# Editing a minibinder against an Mth938-like domain

The target was an Mth938-like domain-containing protein from Sphingomonadaceae, and the sequence used may cover only one domain. Its site combined a helix face with a neighbouring strand and loops.

Target sequence: MKDDVFPDGLLLSPVRALAWADAPGVDALTVAALGDLFATESRPEFLLLGTGAGLRQPPRAFVRAVEALGIGVEAMDSRAAARAWGVLRAEDRQIVAALLPL

Starting binder, 69 residues: SEEEVGRRAAARFLEGLGRGLSLPEAAEEVFRASSEEELEAVKRALQSRFGNSERLRRIVEEAYRRRLQ

Predicted starting complex, target first:
């Protein structure tokens, strides 16, 4: 009963939260791994990327691919990203988040 | 460069929120960490990214003003 039932990553948008069950490691991040996270009614202001238990740099190719969609990337460890998500959503910011598991 | 200063300012702001700072505290921290030469670029960057909210715009302006004191 002490299984890590919630060690899965999270994909977050203003309208839903989904388990990111097959989240890749940070070095293997791709836009495809995010599924339809960016399929929002209006373009998200930026992607809040949680890189796991500590801050790790996402691949440059991943960041460039997201930026090519007109969306900035802000990376931090996943706990910090979750806190920033809460504060920004309370201000009704139209953002998305991808949180890698701890 | 002004672009790099702006990106760093936005990242620091968000990192402060991630550490648990309030919106005003996070904005104050960014301006405190910035040189006098950088302040206008920092204000522009934060307001470009976050200033659509009147509340956030005012928070950034107040932190900028306090830094100038």
């Amino acid at each position: 009963m002490k299984d890590d039932v919630f060690p899965d990553g999270l994909l977050l948008s203003p309208v839903r939260a989904l388990a990111w069950a097959d989240a890749p490691g940070v070095d293997a991040l791709t836009v495809a791994a995010l599924g339809d996270l960016f399929a929002t009614e209006s373009r998200p202001e930026f992607l809040l990327l949680g890189t796991g238990a500590g801050l790790r740099q996402p691949p440059r190719a991943f960041v460039r691919a997201v930026e090519a969609l007109g969306i900035g990337v802000e990376a931090m460890d996943s706990r910090a990203a979750a806190r920033a998500w809460g504060v920004l959503r309370a201000e009704d910011r139209q953002i998305v988040a991808a949180l890698l598991p701890l | 460069s002004e672009e790099e200063v702006g990106r760093r300012a936005a990242a620091r702001f968000l990192e402060g929120l991630g550490r648990g700072l309030s919106l005003p505290e996070a904005a104050e921290e960014v301006f405190r960490a910035s040189s006098e030469e950088e302040l206008e670029a920092v204000k522009r960057a934060l307001q470009s990214r976050f200033g659509n909210s009147e509340r956030l715009r005012r928070i950034v302006e107040e932190a900028y003003r306090r830094r100038l004191q």

Every structure and outcome here was computed, and no binding was measured.

In the starting model, binder Leu14 lay against target Phe46, Glu74 and Leu88, Leu17 against Ala84, Val87 and Leu88, and Leu23 against Val87 and Glu91. The backbone of binder Gly18 hydrogen-bonded to target Arg83. Binder Arg49 and Arg55 formed salt bridges with target Glu74 and Glu91, respectively.

## Step 1: F50Y

F50Y was predicted to be very harmful relative to the starting design. Phe50, in binder helix 3, had grazed target Phe46 and Arg93, whereas the tyrosine variant could not be placed reliably. The added hydroxyl may have lacked room or a hydrogen-bond partner.

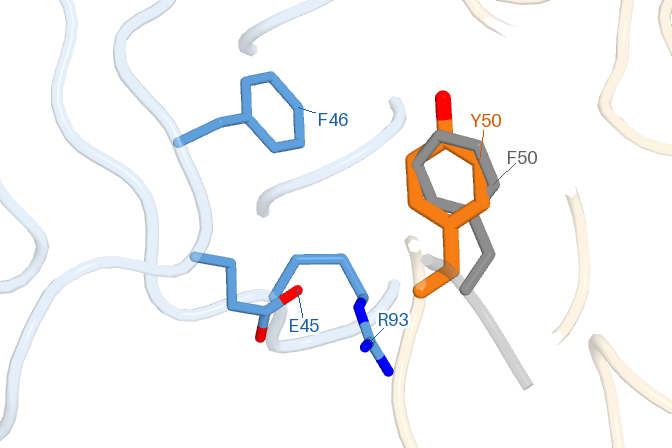
F50Y overlaid on the earlier pose near target Glu45, Phe46 and Arg93, with the old side chain gray, the new one orange and target residues blue. These views use one predicted model apiece and draw its polar contacts as dashes; the text counts only contacts that most of the models share.

## Step 2: N52A

N52A ranked far lower than the starting design. The binder's loop residue Asn52 had only brushed target Arg93, yet alanine left the binding mode uncertain. The asparagine amide may have shaped the loop or offered arginine a polar partner, neither of which a methyl group can do.

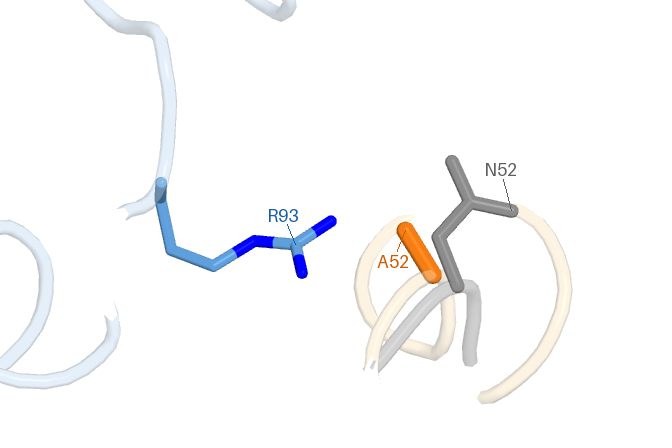
N52A overlaid on the earlier pose beside target Arg93.

## Step 3: L17A

The prediction for L17A was strongly harmful. Leu17, in binder helix 1, had covered Ala84, Val87 and Leu88 on the target helix, and no dependable complex emerged without it. Alanine was probably too short to reach this nonpolar patch.

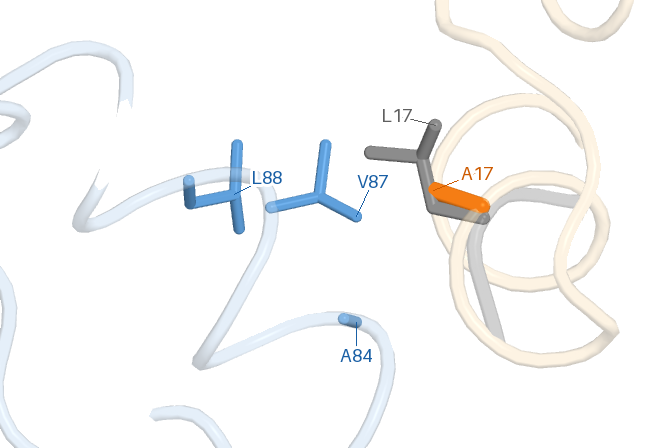
L17A overlaid on the earlier pose with target Ala84, Val87 and Leu88.

## Step 4: L56K

L56K also ranked much lower. In binder helix 4, Leu56 had rested against target Glu91 and Arg93, but the lysine variant had no well-defined placement. Although lysine could in principle pair with glutamate, losing leucine's branched, nonpolar shape may have mattered more.

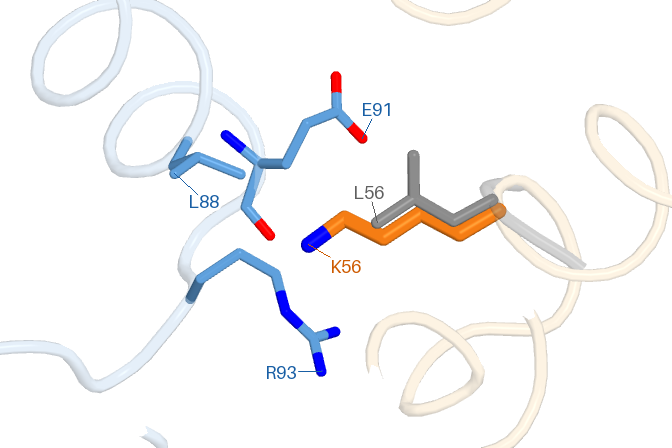
L56K overlaid on the earlier pose near target Leu88, Glu91 and Arg93.

## Step 5: A10T

A10T ranked far higher and became the best design so far. Ala10, in binder helix 1, had made no consistent target contact, while threonine just reached target Glu74. In this design, binder Asn52 also hydrogen-bonded to target Arg93. Threonine's extra bulk may have helped seat the helix, though its faint contact hardly explained so large a gain.

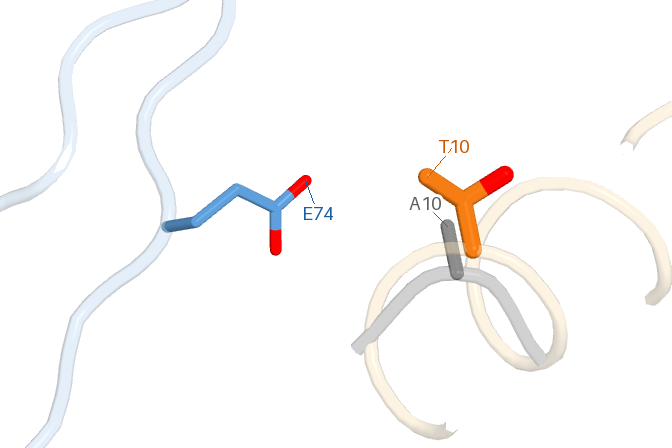
A10T beside target Glu74.

## Step 6: F50Y

Tried again with Thr10 in place, F50Y ranked far below the best design so far. Binder Phe50 now skimmed target Leu88 as well as Phe46 and Arg93, and tyrosine again left the complex uncertain. These partly nonpolar surroundings plausibly suited an unsubstituted ring better.

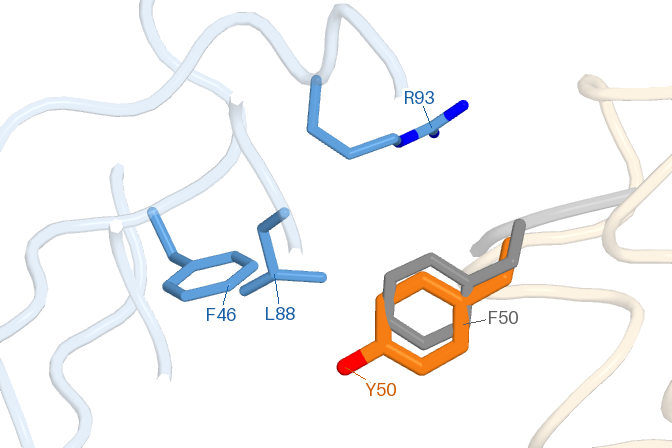
F50Y with target Phe46, Leu88 and Arg93.

## Step 7: L14Q

L14Q was predicted to do considerable harm. From binder helix 1, Leu14 had nestled against target Phe46, Glu74 and Leu88, but glutamine yielded no trustworthy arrangement. Burying an amide between phenylalanine and leucine probably meant giving up water with little in return.

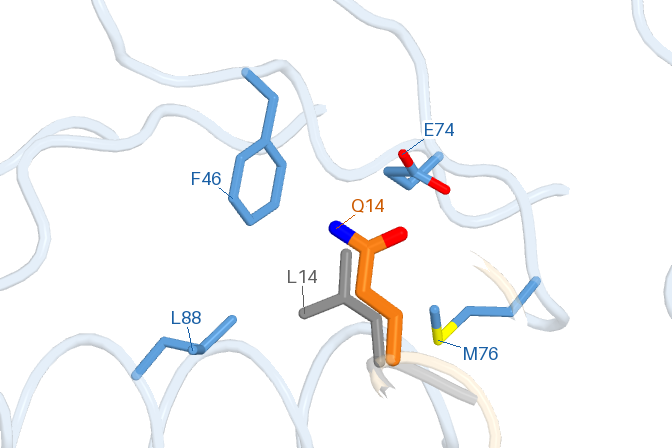
L14Q overlaid on the earlier pose among target Phe46, Glu74, Met76 and Leu88.

## Step 8: L23I

With L23I, the design ranked much lower. Leu23, in binder helix 2, had leaned on target Val87 and Glu91, while the isoleucine variant lacked a convincing placement. The two side chains match in size and are both nonpolar, so isoleucine's branch nearer the backbone may have spoiled the fit or the helix.

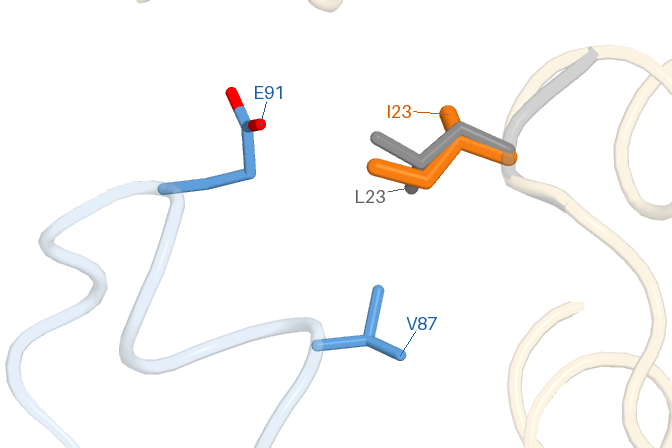
L23I overlaid on the earlier pose beside target Val87 and Glu91.

## Step 9: N52W

N52W was predicted to be highly harmful. Binder Asn52 had hydrogen-bonded to target Arg93. Tryptophan instead hydrogen-bonded to target Glu45 and lay against both Glu45 and Arg93, and the binder shifted on the target. The new contacts apparently did not make up for the lost bond and altered seating. Together with N52A, this suggested that the loop favored a compact polar side chain.

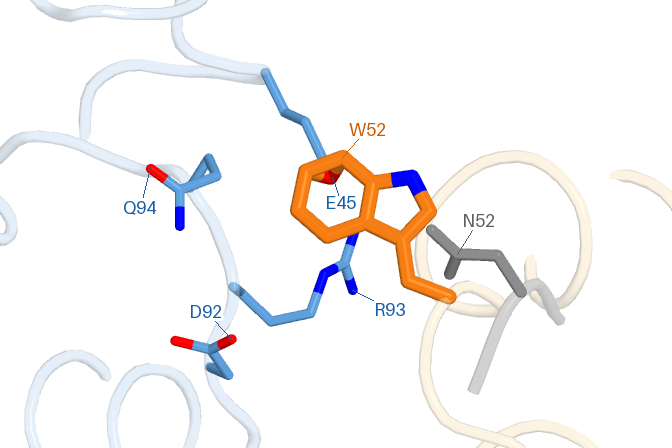
N52W with target Glu45, Asp92, Arg93 and Gln94.

## Step 10: A11G

A11G was predicted to be harmless, ranking about level with the best design so far, and was not carried forward. Alanine and glycine at this position in binder helix 1 both made only glancing contact with target Glu74, so the methyl group seemed dispensable. Binder Arg49 gained packing against target Phe46, with no evident net benefit.

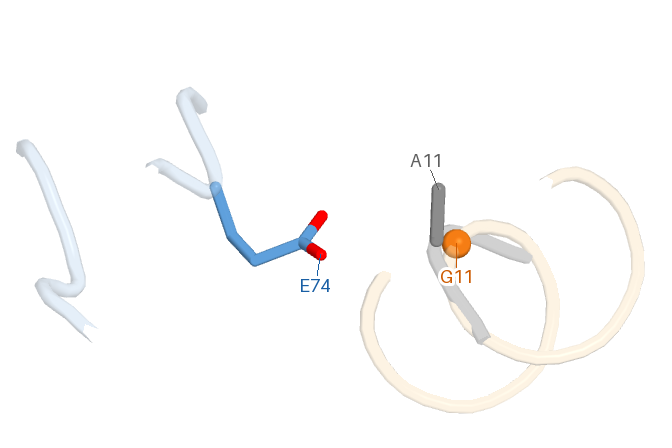
A11G beside target Glu74.

## Step 11: L56T

L56T fell far lower in the ranking. Binder Leu56 made only light contact with target Glu91 and Arg93 in the Thr10 design, yet threonine left the binder's position unresolved. With both a long charged replacement and a short polar one faring poorly, leucine's nonpolar bulk probably mattered, perhaps within the binder too.

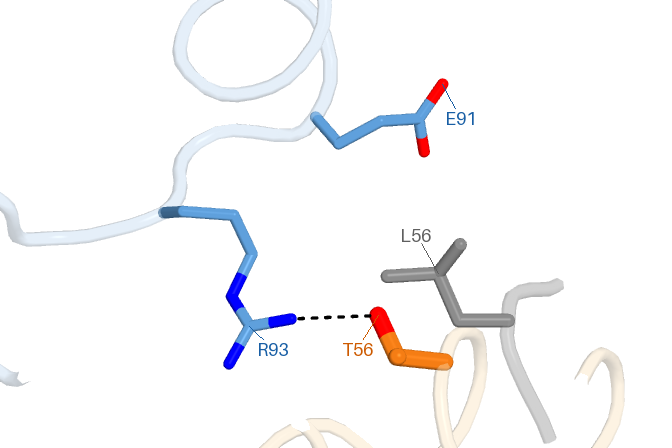
L56T near target Glu91 and Arg93.

## Step 12: F50M

The predicted effect of F50M was very harmful. The light contacts of binder Phe50 with target Phe46, Leu88 and Arg93 gave way to an uncertain complex. Methionine is nonpolar but flexible, so this result and the tyrosine results pointed to a need for phenylalanine's particular shape.

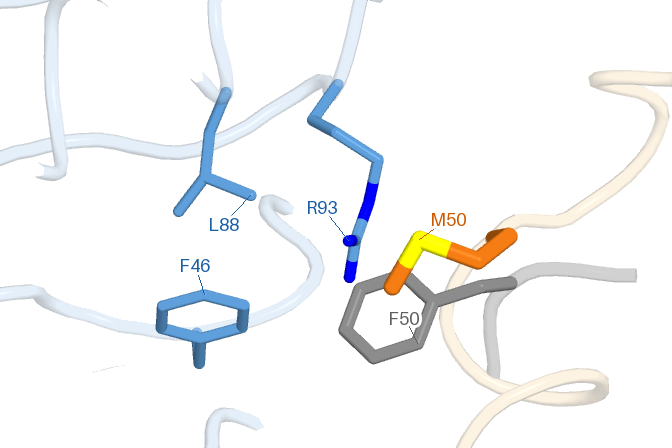
F50M with target Phe46, Leu88 and Arg93.

## Step 13: L14F

L14F ranked far lower than the best design so far. Binder Leu14 had fitted against target Phe46, Glu74 and Leu88, but the phenylalanine variant could not be positioned with confidence. The larger, rigid ring may have crowded this spot. Alongside L14Q, it suggested that both size and nonpolar character counted.

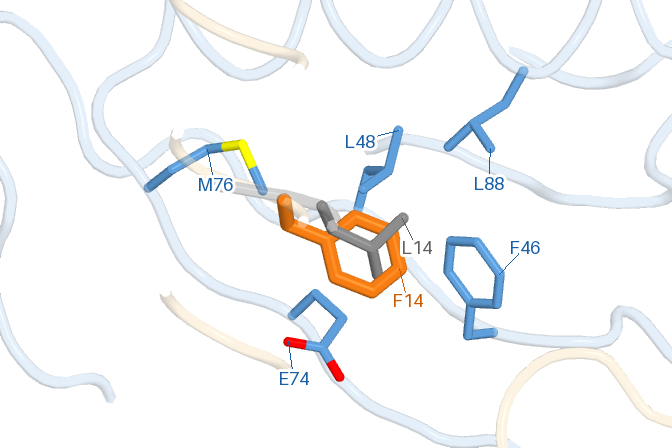
L14F among target Phe46, Leu48, Glu74, Met76 and Leu88.

## Step 14: A33E

A33E was predicted to be helpful and joined A10T in the best design so far. Neither alanine nor glutamate at this position in binder helix 2 touched the target consistently. Binder Arg49 gained packing against target Phe46, but that had also happened with A11G without a higher rank. The contacts left the gain unexplained, and an effect on the binder's own fold was one possibility.

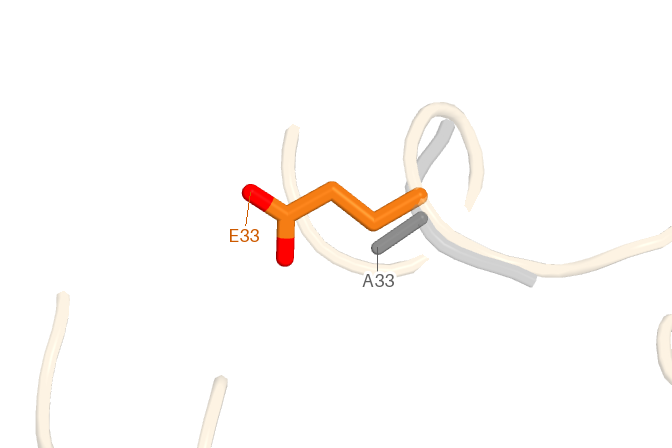
A33E, with no target residue close enough to be drawn.

## Step 15: F50Y

On the A10T/A33E background, F50Y once more ranked much lower. Binder Phe50 still brushed target Phe46, Leu88 and Arg93, and tyrosine again gave no reliable placement. The same result across different backgrounds strengthened the inference that the hydroxyl fitted poorly here.

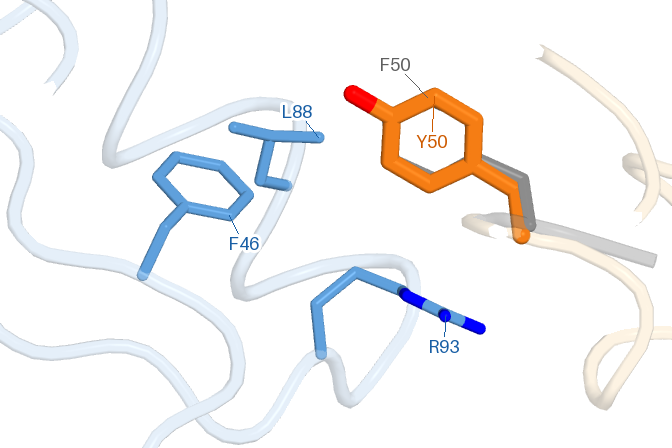
F50Y overlaid on the earlier pose near target Phe46, Leu88 and Arg93.

## Step 16: E15Q

E15Q ranked higher and was kept. Glu15, in binder helix 1, had grazed target Met76, and glutamine lightly touched both Ala75 and Met76 on the target strand. Removing a negative charge near target Glu74 may have helped. The gain came even though binder Arg49 lost its packing against target Phe46 and its salt bridge with Glu74, so neither appeared essential.

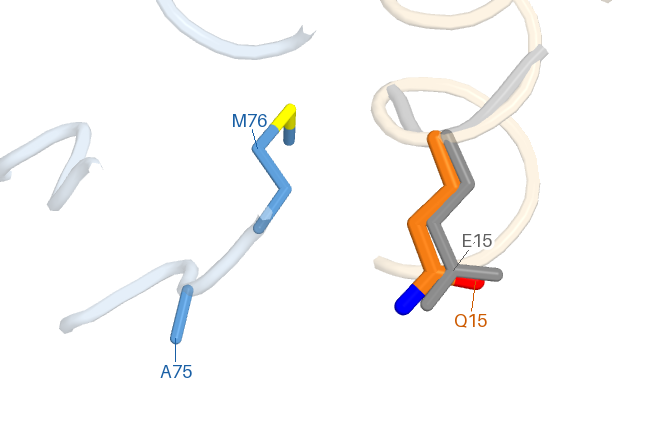
E15Q beside target Ala75 and Met76.

## The resulting design

The best design overall carried A10T/E15Q/A33E. It ranked far higher than the start, and its interface was predicted with confidence.

Final sequence: SEEEVGRRATARFLQGLGRGLSLPEAAEEVFRESSEEELEAVKRALQSRFGNSERLRRIVEEAYRRRLQ

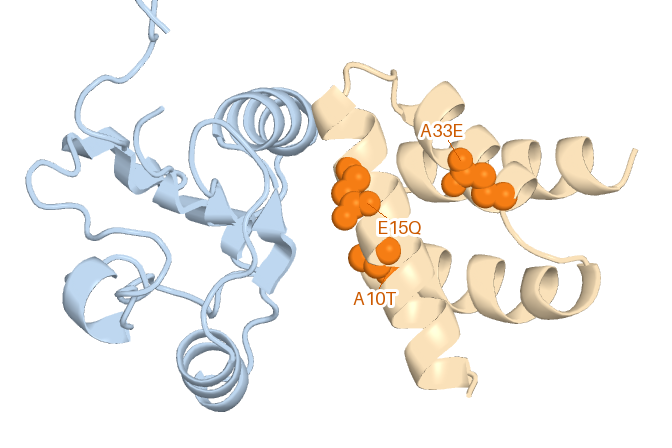
The whole final complex, with the target pale blue, the binder pale orange and side chains that differ from the start as orange spheres.

## What this target wants from a binder

The predictions favored a closely fitted nonpolar core: binder Leu14 against target Phe46, Glu74 and Leu88, Leu17 over Ala84, Val87 and Leu88, and Leu23 against Val87 and Glu91. Near target Arg93, they favored phenylalanine at binder position 50, leucine at 56 and a hydrogen-bonding asparagine at 52.

The final model also held backbone hydrogen bonds from binder Gly18 to target Arg83 and from binder Arg49 to target Arg93, plus the salt bridge between binder Arg55 and target Glu91. Those binder positions were never edited, so their importance remained untested.

Predicted gains came from the binder's periphery: threonine at 10 and neutral glutamine at 15 beside the target strand, and glutamate at 33 away from the interface. The predictions argued against shrinking Leu17, enlarging Leu14, rebranching Leu23, making Leu14 or Leu56 polar, and replacing Asn52 with something tiny or bulky. Light contact did not mark a position as safe to edit, since even tyrosine or methionine in place of Phe50 was predicted to be very harmful.